The target is a calcium-binding protein from an unclassified Mesorhizobium, possibly just one domain of it. The site is a stretch of beta strands with exposed hydrophobic side chains, bordered by polar and charged residues and by loops.

Target sequence: MWTSASYALSAGTSIEVIGTTKDAGTTAIDLTGNESAQTIQGNAGANVINGGGGADKLSGFGGNDIFVFNSALGNGNVDKVTDFNPSQNKIHLDDAIFADLELGTLASDSFFAGNAAHDSSDHIIYNSSTGALSYDSDGTGGASQTLFATLSPDLSLTAASFFVT

Starting binder, an 88-residue minibinder: HREFLRRSFSIAIETLELLLEQIKKNNVDDEEIDRLIDEIEDEDLREEVRDIVRVFLYEFREAGVDMEKLERKIKKQIKFFEKKLAEV

This is the structural model for those sequences.
């Protein structure tokens, strides 16, 4: 599936690839997958990319892109974002899905770069060695962290890359 | 300084109130909203509001949008900025 305009897959559609045409250029285009695994490829413009359910492969291809996570966590719903750029891109987290986060820019003490939460305030955990991005509802408490995305390793990621809406 | 931040948060609130009004009327004027965003003096807040508005419009334009949920999210964000303004 190739589009020059914003597009959302209907539920139950078997399309596996959503891409943009060369004619789209740097136009701001928003792309939404469905409950199945998709490969979604934006353009050089500002894109809102929502993989939906399933294990998706998401590429922004430059521009000020926003990757939206508003689907249920777990059950292999882990998206790979192939080209996340912390200086241009943001991750938007749905407050109903990530229920222990306060609305707005992610609080700096809610973010930890490491393989697991180091205290009870760490809710978004980025493993810079693997690129794993996980959510932990209670930090060092009894709850296990849940992988929801994989980014590139070694990014200069901070709480500023995340917004809770 | 404080006045700089107060003006910036006030415009951010005004922008989201305008967005909410336009969405409820199903008559969104992207250029009018962008002009308000451009008036936000604090660069970090300006770009944050731009991103927020872009995602709210994305949600509004989806087929089968849950308008009640979208309106609640926008109102919640307005209250968040009102709290920030009061703290300046």
């Amino acid at each position: 599936m190739w589009t020059s305009a914003s597009y959302a897959l209907s539920a139950g559609t078997s399309i596996e690839v959503i891409g943009t045409t060369k004619d789209a250029g740097t136009t701001a285009i928003d792309l939404t997958g469905n409950e199945s695994a998709q490969t979604i490829q934006g353009n050089a413009g500002a894109n809102v990319i929502n993989g939906g359910g399933g294990a998706d492969k998401l590429s922004g291809f430059g521009g000020n892109d926003i990757f939206v996570f508003n689907s249920a966590l777990g059950n292999g719903n882990v998206d790979k974002v192939t080209d996340f750029n912390p200086s241009q891109n943001k991750i938007h987290l749905d407050d109903a899905i990530f229920a222990d986060l306060e609305l707005g820019t992610l609080a700096s003490d809610s973010f930890f770069a490491g393989n697991a939460a180091h205290d009870s305030s760490d809710h978004i955990i980025y493993n810079s060695s693997t690129g794993a991005l996980s959510y932990d509802s209670d930090g060092t408490g009894g709850a296990s962290q849940t992988l929801f995305a994989t980014l590139s390793p070694d990014l200069s990621l901070t709480a500023a890359s995340f917004f809770v809406t | 300084h404080r006045e700089f931040l107060r003006r910036s948060f006030s415009i951010a609130i005004e922008t989201l109130e305008l967005l909410l009004e336009q969405i409820k009327k199903n008559n969104v004027d992207d250029e009018e909203i962008d002009r308000l965003i451009d008036e936000i003096e604090d660069e970090d807040l300006r770009e944050e509001v731009r991103d927020i508005v872009r995602v709210f419009l994305y949600e509004f334009r989806e087929a089968g949008v849950d308008m009640e949920k979208l309106e609640r999210k926008i109102k919640k964000q307005i209250k968040f900025f009102e709290k920030k303004l009061a703290e300046v």

All structures and binding effects described here are computational predictions, not measurements.

The binder uses helices 3 and 4. On helix 3, Ile52 lies against target Phe163, Val55 against target Ile66 and His92, and Tyr58 against target Asp30 and Val48. Lysines on helix 4 pair with target Asp94 and Asp95. Each variant is made from, and compared with, the best binder so far, called the reference. Mutations are always in the binder.

## Variant 1: Val55Ile, Phe80Lys

With Val55Ile and Phe80Lys, predicted binding is much stronger. Isoleucine, one carbon larger than valine, keeps the contacts with target Ile66 and His92 and also reaches Phe163. Lys80 trades phenylalanine's packing against target Leu103 and Gly104 for a salt bridge to Glu102, and binder Asp51 now pairs with target Lys90. Either mutation could be responsible, and both carry forward.

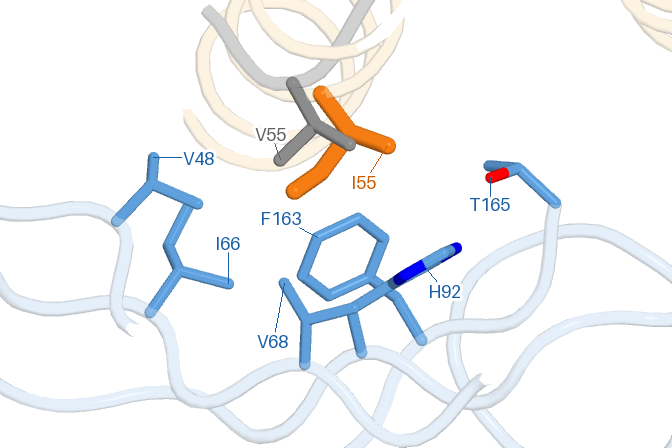
Val55Ile, with the old side chain gray, the new one orange, and target residues including Ile66, His92 and Phe163 blue. In every panel, a dashed line is a polar contact in that particular model; only those that persist from model to model count as bonds in the text.

## Variant 2: Ile55Ala, Lys69Arg

Ile55Ala plus Lys69Arg gives a large predicted loss. Alanine touches target His92 but no longer Ile66 or Phe163, and the binder shifts. Arg69 forms salt bridges with target Asp94 and Asp95, where lysine only grazed Asp94, but these apparently cannot replace the missing hydrophobic packing.

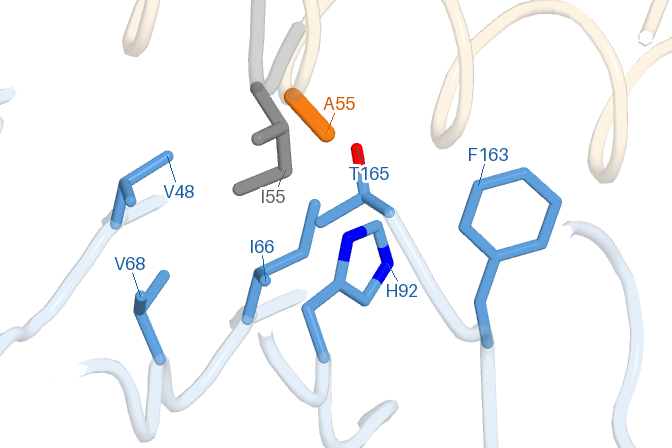
Ile55Ala beside target Ile66, His92 and Phe163.

## Variant 3: Arg54Phe, Tyr58Ser

Combining Arg54Phe and Tyr58Ser is expected to hurt badly. In the reference, Arg54 rests on target Ile66, while Tyr58 covers target Asp30 and Val48 and hydrogen-bonds to Thr32 and Asn50. Serine is probably too short to do the same, but the variant cannot be placed reliably, so its contacts are unknown.

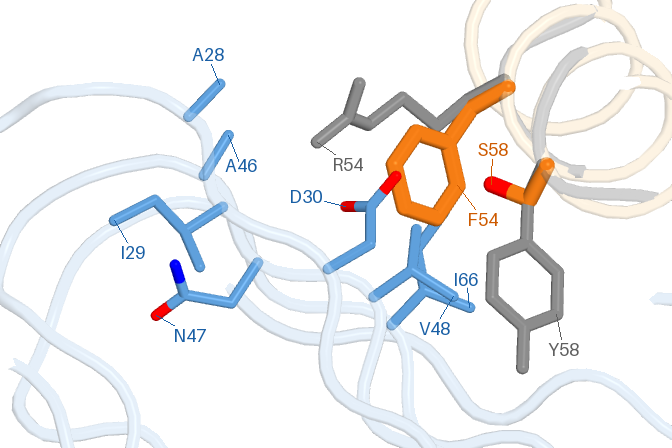
Arg54Phe and Tyr58Ser laid onto the reference pose, near target Asp30, Val48 and Ile66.

## Variant 4: Arg54Leu, Lys73Arg

Predicted affinity falls with Arg54Leu and Lys73Arg. Leucine keeps the contact with target Ile66, though without arginine's charge. Arg73 moves the salt bridge from target Asp94 to Asp95 and adds a hydrogen bond to Thr165. So little is lost that the contacts leave this result unexplained.

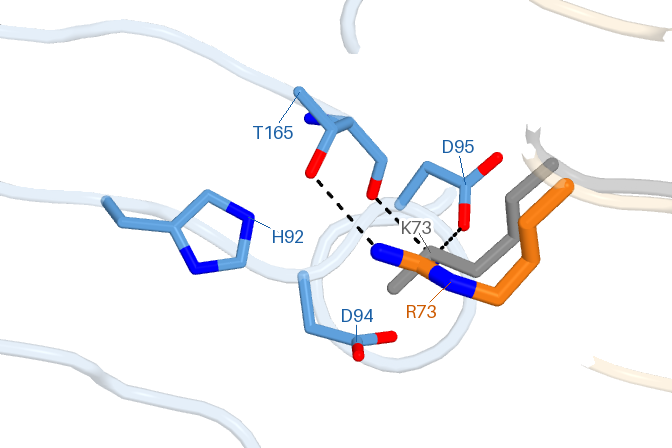
Lys73Arg with target Asp94, Asp95 and Thr165.

## Variant 5: Ile52Glu, Ile55Arg

For Ile52Glu with Ile55Arg, the predicted effect is strongly negative. The reference has Ile52 against target Thr165 and Ile55 against target Ile66, His92 and Phe163, whereas the variant yields no dependable complex. A likely reason is the cost of stripping water from charged groups to set them on a largely nonpolar patch.

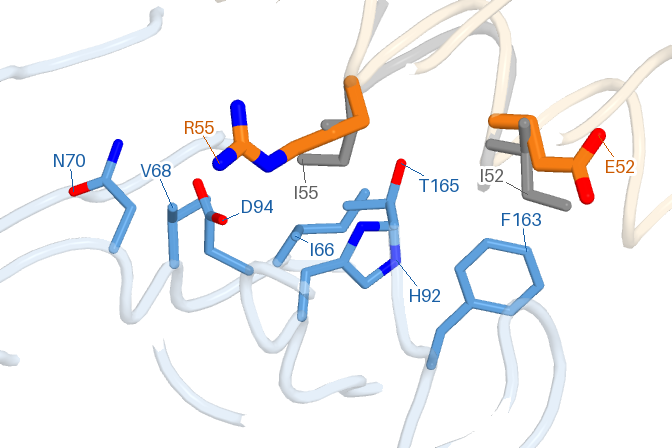
Ile52Glu and Ile55Arg with target Ile66, His92, Phe163 and Thr165.

## Variant 6: Arg54Gly, Gln77Val

Arg54Gly and Gln77Val make predicted binding far weaker. Glycine removes the side chain that lay on target Ile66, and valine replaces a glutamine that only skimmed target Leu103, Gly104, Val164 and Thr165. Neither new residue favors a helix, which may matter, but there is no trustworthy bound structure to inspect.

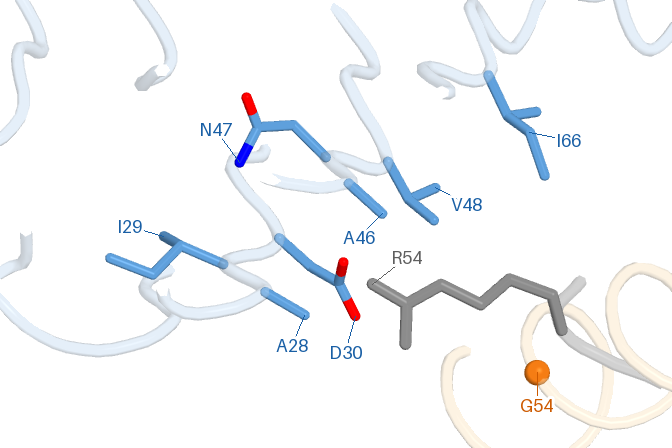
Arg54Gly near target Ala46, Val48 and Ile66.

## Variant 7: Asp51Val, Tyr58Leu

Asp51Val with Tyr58Leu is expected to hurt. Val51 touches target Ile66 but gives up the salt bridge to Lys90 and the contact with Phe163. Leu58 still covers target Asp30 and Val48, yet has no hydroxyl to bond with Thr32 and Asn50. Binder Arg54 and Ile55 also lose target Ile66. The polar groups probably matter, though their shares cannot be separated.

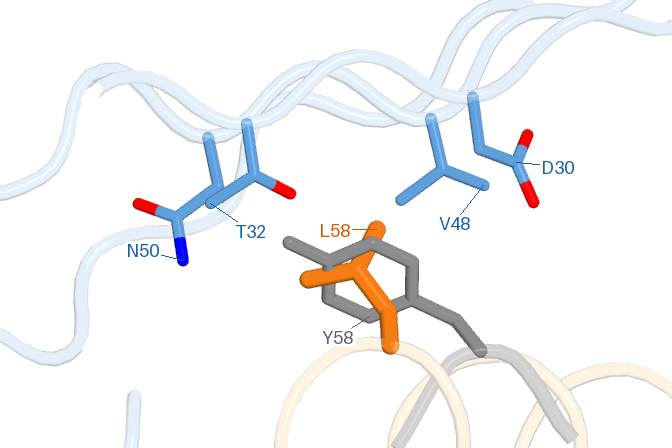
Tyr58Leu with target Asp30, Thr32, Val48 and Asn50.

## Variant 8: Gln77Met

Predicted affinity rises with Gln77Met alone. Where glutamine made only glancing contacts, methionine settles against target Leu103 and Thr165. Its flexible, nonpolar side chain plausibly suits their methyl groups better than an amide does. Binder Glu48 also gains a hydrogen bond to target Thr105. This variant becomes the reference.

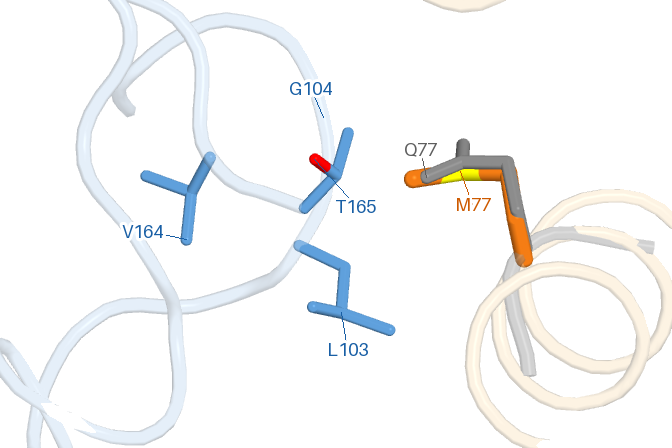
Gln77Met among target Leu103, Gly104, Val164 and Thr165.

## Variant 9: Ile55Leu, Lys73Leu

Ile55Leu and Lys73Leu bring a large predicted loss. Leu55 meets the same three target residues as isoleucine, but Leu73 can form neither lysine's salt bridge to target Asp94 nor its hydrogen bond to the Thr165 backbone. That points to position 73, although altered branching at 55 may contribute, since neighboring binder residues Asp51 and Ile52 also lose packing.

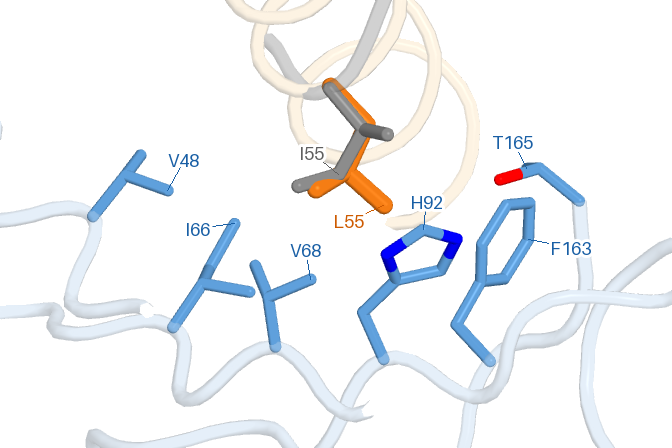
Ile55Leu beside target Ile66, His92 and Phe163.

## Variant 10: Lys80Phe

The reversion Lys80Phe leaves predicted binding about the same. Phenylalanine packs against target Leu103, replacing a salt bridge to Glu102 and a hydrogen bond to the Leu103 backbone. The trade looks even, which suggests that Val55Ile supplied most of the predicted gain in variant 1. The reference keeps Lys80.

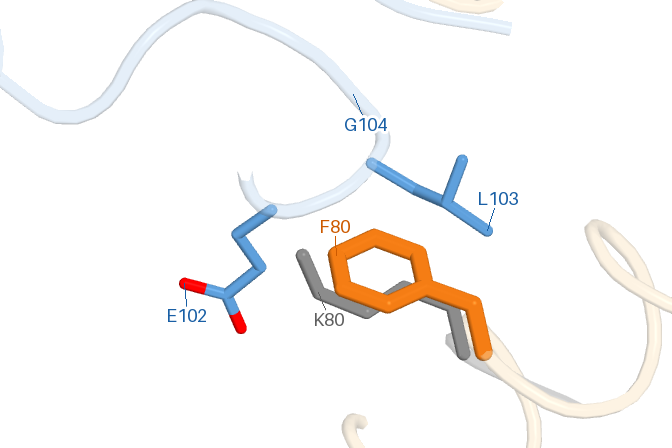
Lys80Phe next to target Glu102, Leu103 and Gly104.

## Variant 11: Lys73Arg

On its own, Lys73Arg has a roughly neutral predicted effect. Arginine loses the salt bridge to target Asp94 but keeps the backbone hydrogen bond to Thr165 and adds another to that residue, perhaps compensating. This casts suspicion on Arg54Leu in variant 4, although the reference has since changed. Lys73 stays.

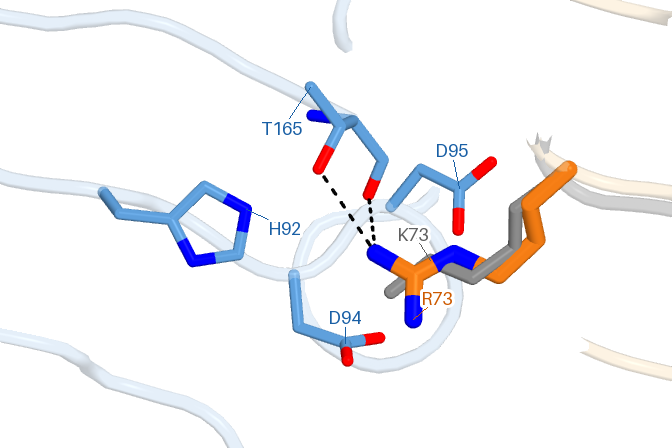
Lys73Arg near target His92, Asp94, Asp95 and Thr165.

## Variant 12: Glu48Arg, Ile52Ser

With Glu48Arg and Ile52Ser, predicted affinity falls sharply. Arg48 leans on target Gly104 in place of glutamate's hydrogen bonds to Thr105. The small, polar Ser52 hardly reaches target Phe163 and Thr165, and binder Met77 loses target Leu103. Lost hydrogen bonds and looser packing could both contribute.

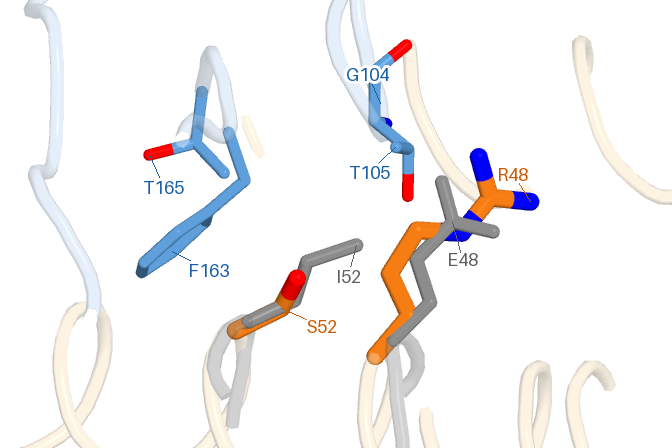
Glu48Arg and Ile52Ser with target Gly104, Thr105, Phe163 and Thr165.

## Variant 13: Glu62Gln, Ala63Pro

Together, Glu62Gln and Ala63Pro are expected to help. Both sit in the loop after helix 3. Gln62 hydrogen-bonds to target Thr32, which glutamate only brushed, and Pro63 meets target Ala8, whereas alanine had no steady contact. Proline may also stiffen the loop. The credit belongs to the pair, and both enter the reference.

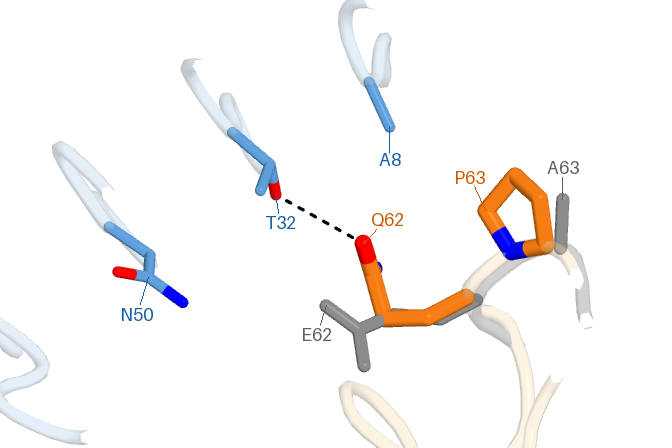
Glu62Gln and Ala63Pro with target Ala8, Thr32 and Asn50.

## Variant 14: Ile52Thr

Predicted affinity is essentially unchanged by Ile52Thr. Threonine keeps the contact with target Thr165 but loses Phe163, and binder Glu48 drops a hydrogen bond to target Thr105. Being beta-branched like isoleucine, threonine may preserve enough of the shape. Ile52 is retained.

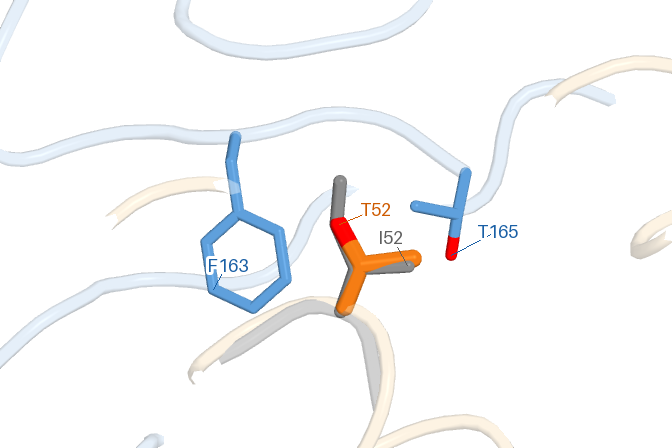
Ile52Thr beside target Phe163 and Thr165.

## Variant 15: Ile52Trp, Arg54Asn

Ile52Trp with Arg54Asn makes predicted binding much weaker. In the reference, Ile52 fits against target Phe163 and Thr165, while Arg54 lies on target Ile66 and hydrogen-bonds to the Asn64 backbone. Tryptophan may be too bulky and asparagine too short, but the variant's placement is too uncertain to tell.

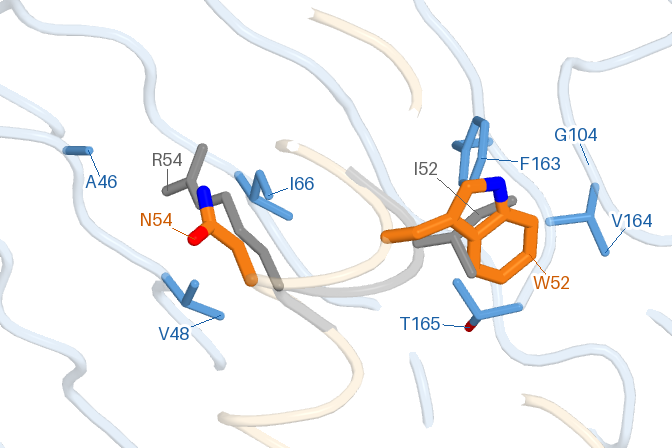
Ile52Trp and Arg54Asn with target Ile66, Phe163 and Thr165.

## What this target wants

The best design is variant 13, which carries Val55Ile, Glu62Gln, Ala63Pro, Gln77Met and Phe80Lys. Its predicted binding is much stronger than the starting binder's, and its interface is modelled with confidence.

Final sequence: HREFLRRSFSIAIETLELLLEQIKKNNVDDEEIDRLIDEIEDEDLREEVRDIVRIFLYEFRQPGVDMEKLERKIKKMIKKFEKKLAEV

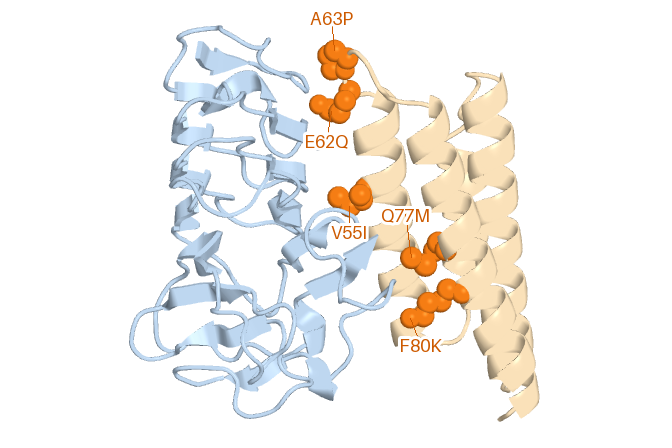
The final complex, with the target pale blue, the binder pale orange, and side chains that differ from the start as orange spheres.

The predictions favor a hydrophobic center: isoleucine at binder position 55 against target Ile66, His92 and Phe163, methionine at 77 against target Leu103 and Thr165, and a compact branched residue, isoleucine or threonine, at 52.

Around it, they favor matched polar groups, though the evidence comes mostly from paired mutations: Glu48 for target Thr105, Asp51 for target Lys90, Arg54 for target Asn64 and Ile66, and Tyr58 for target Thr32 and Asn50. The Gln62 and Pro63 pair extends the interface into the binder's loop. Position 73 accepts lysine or arginine, and 80 lysine or phenylalanine.

The changes to avoid, by the same predictions, are shrinking 55, putting charges at 52 and 55, and trading the polar groups at 51, 58 or 73 for purely hydrophobic ones. Replacing Arg54 also looks risky, since every variant that does so has weaker predicted binding.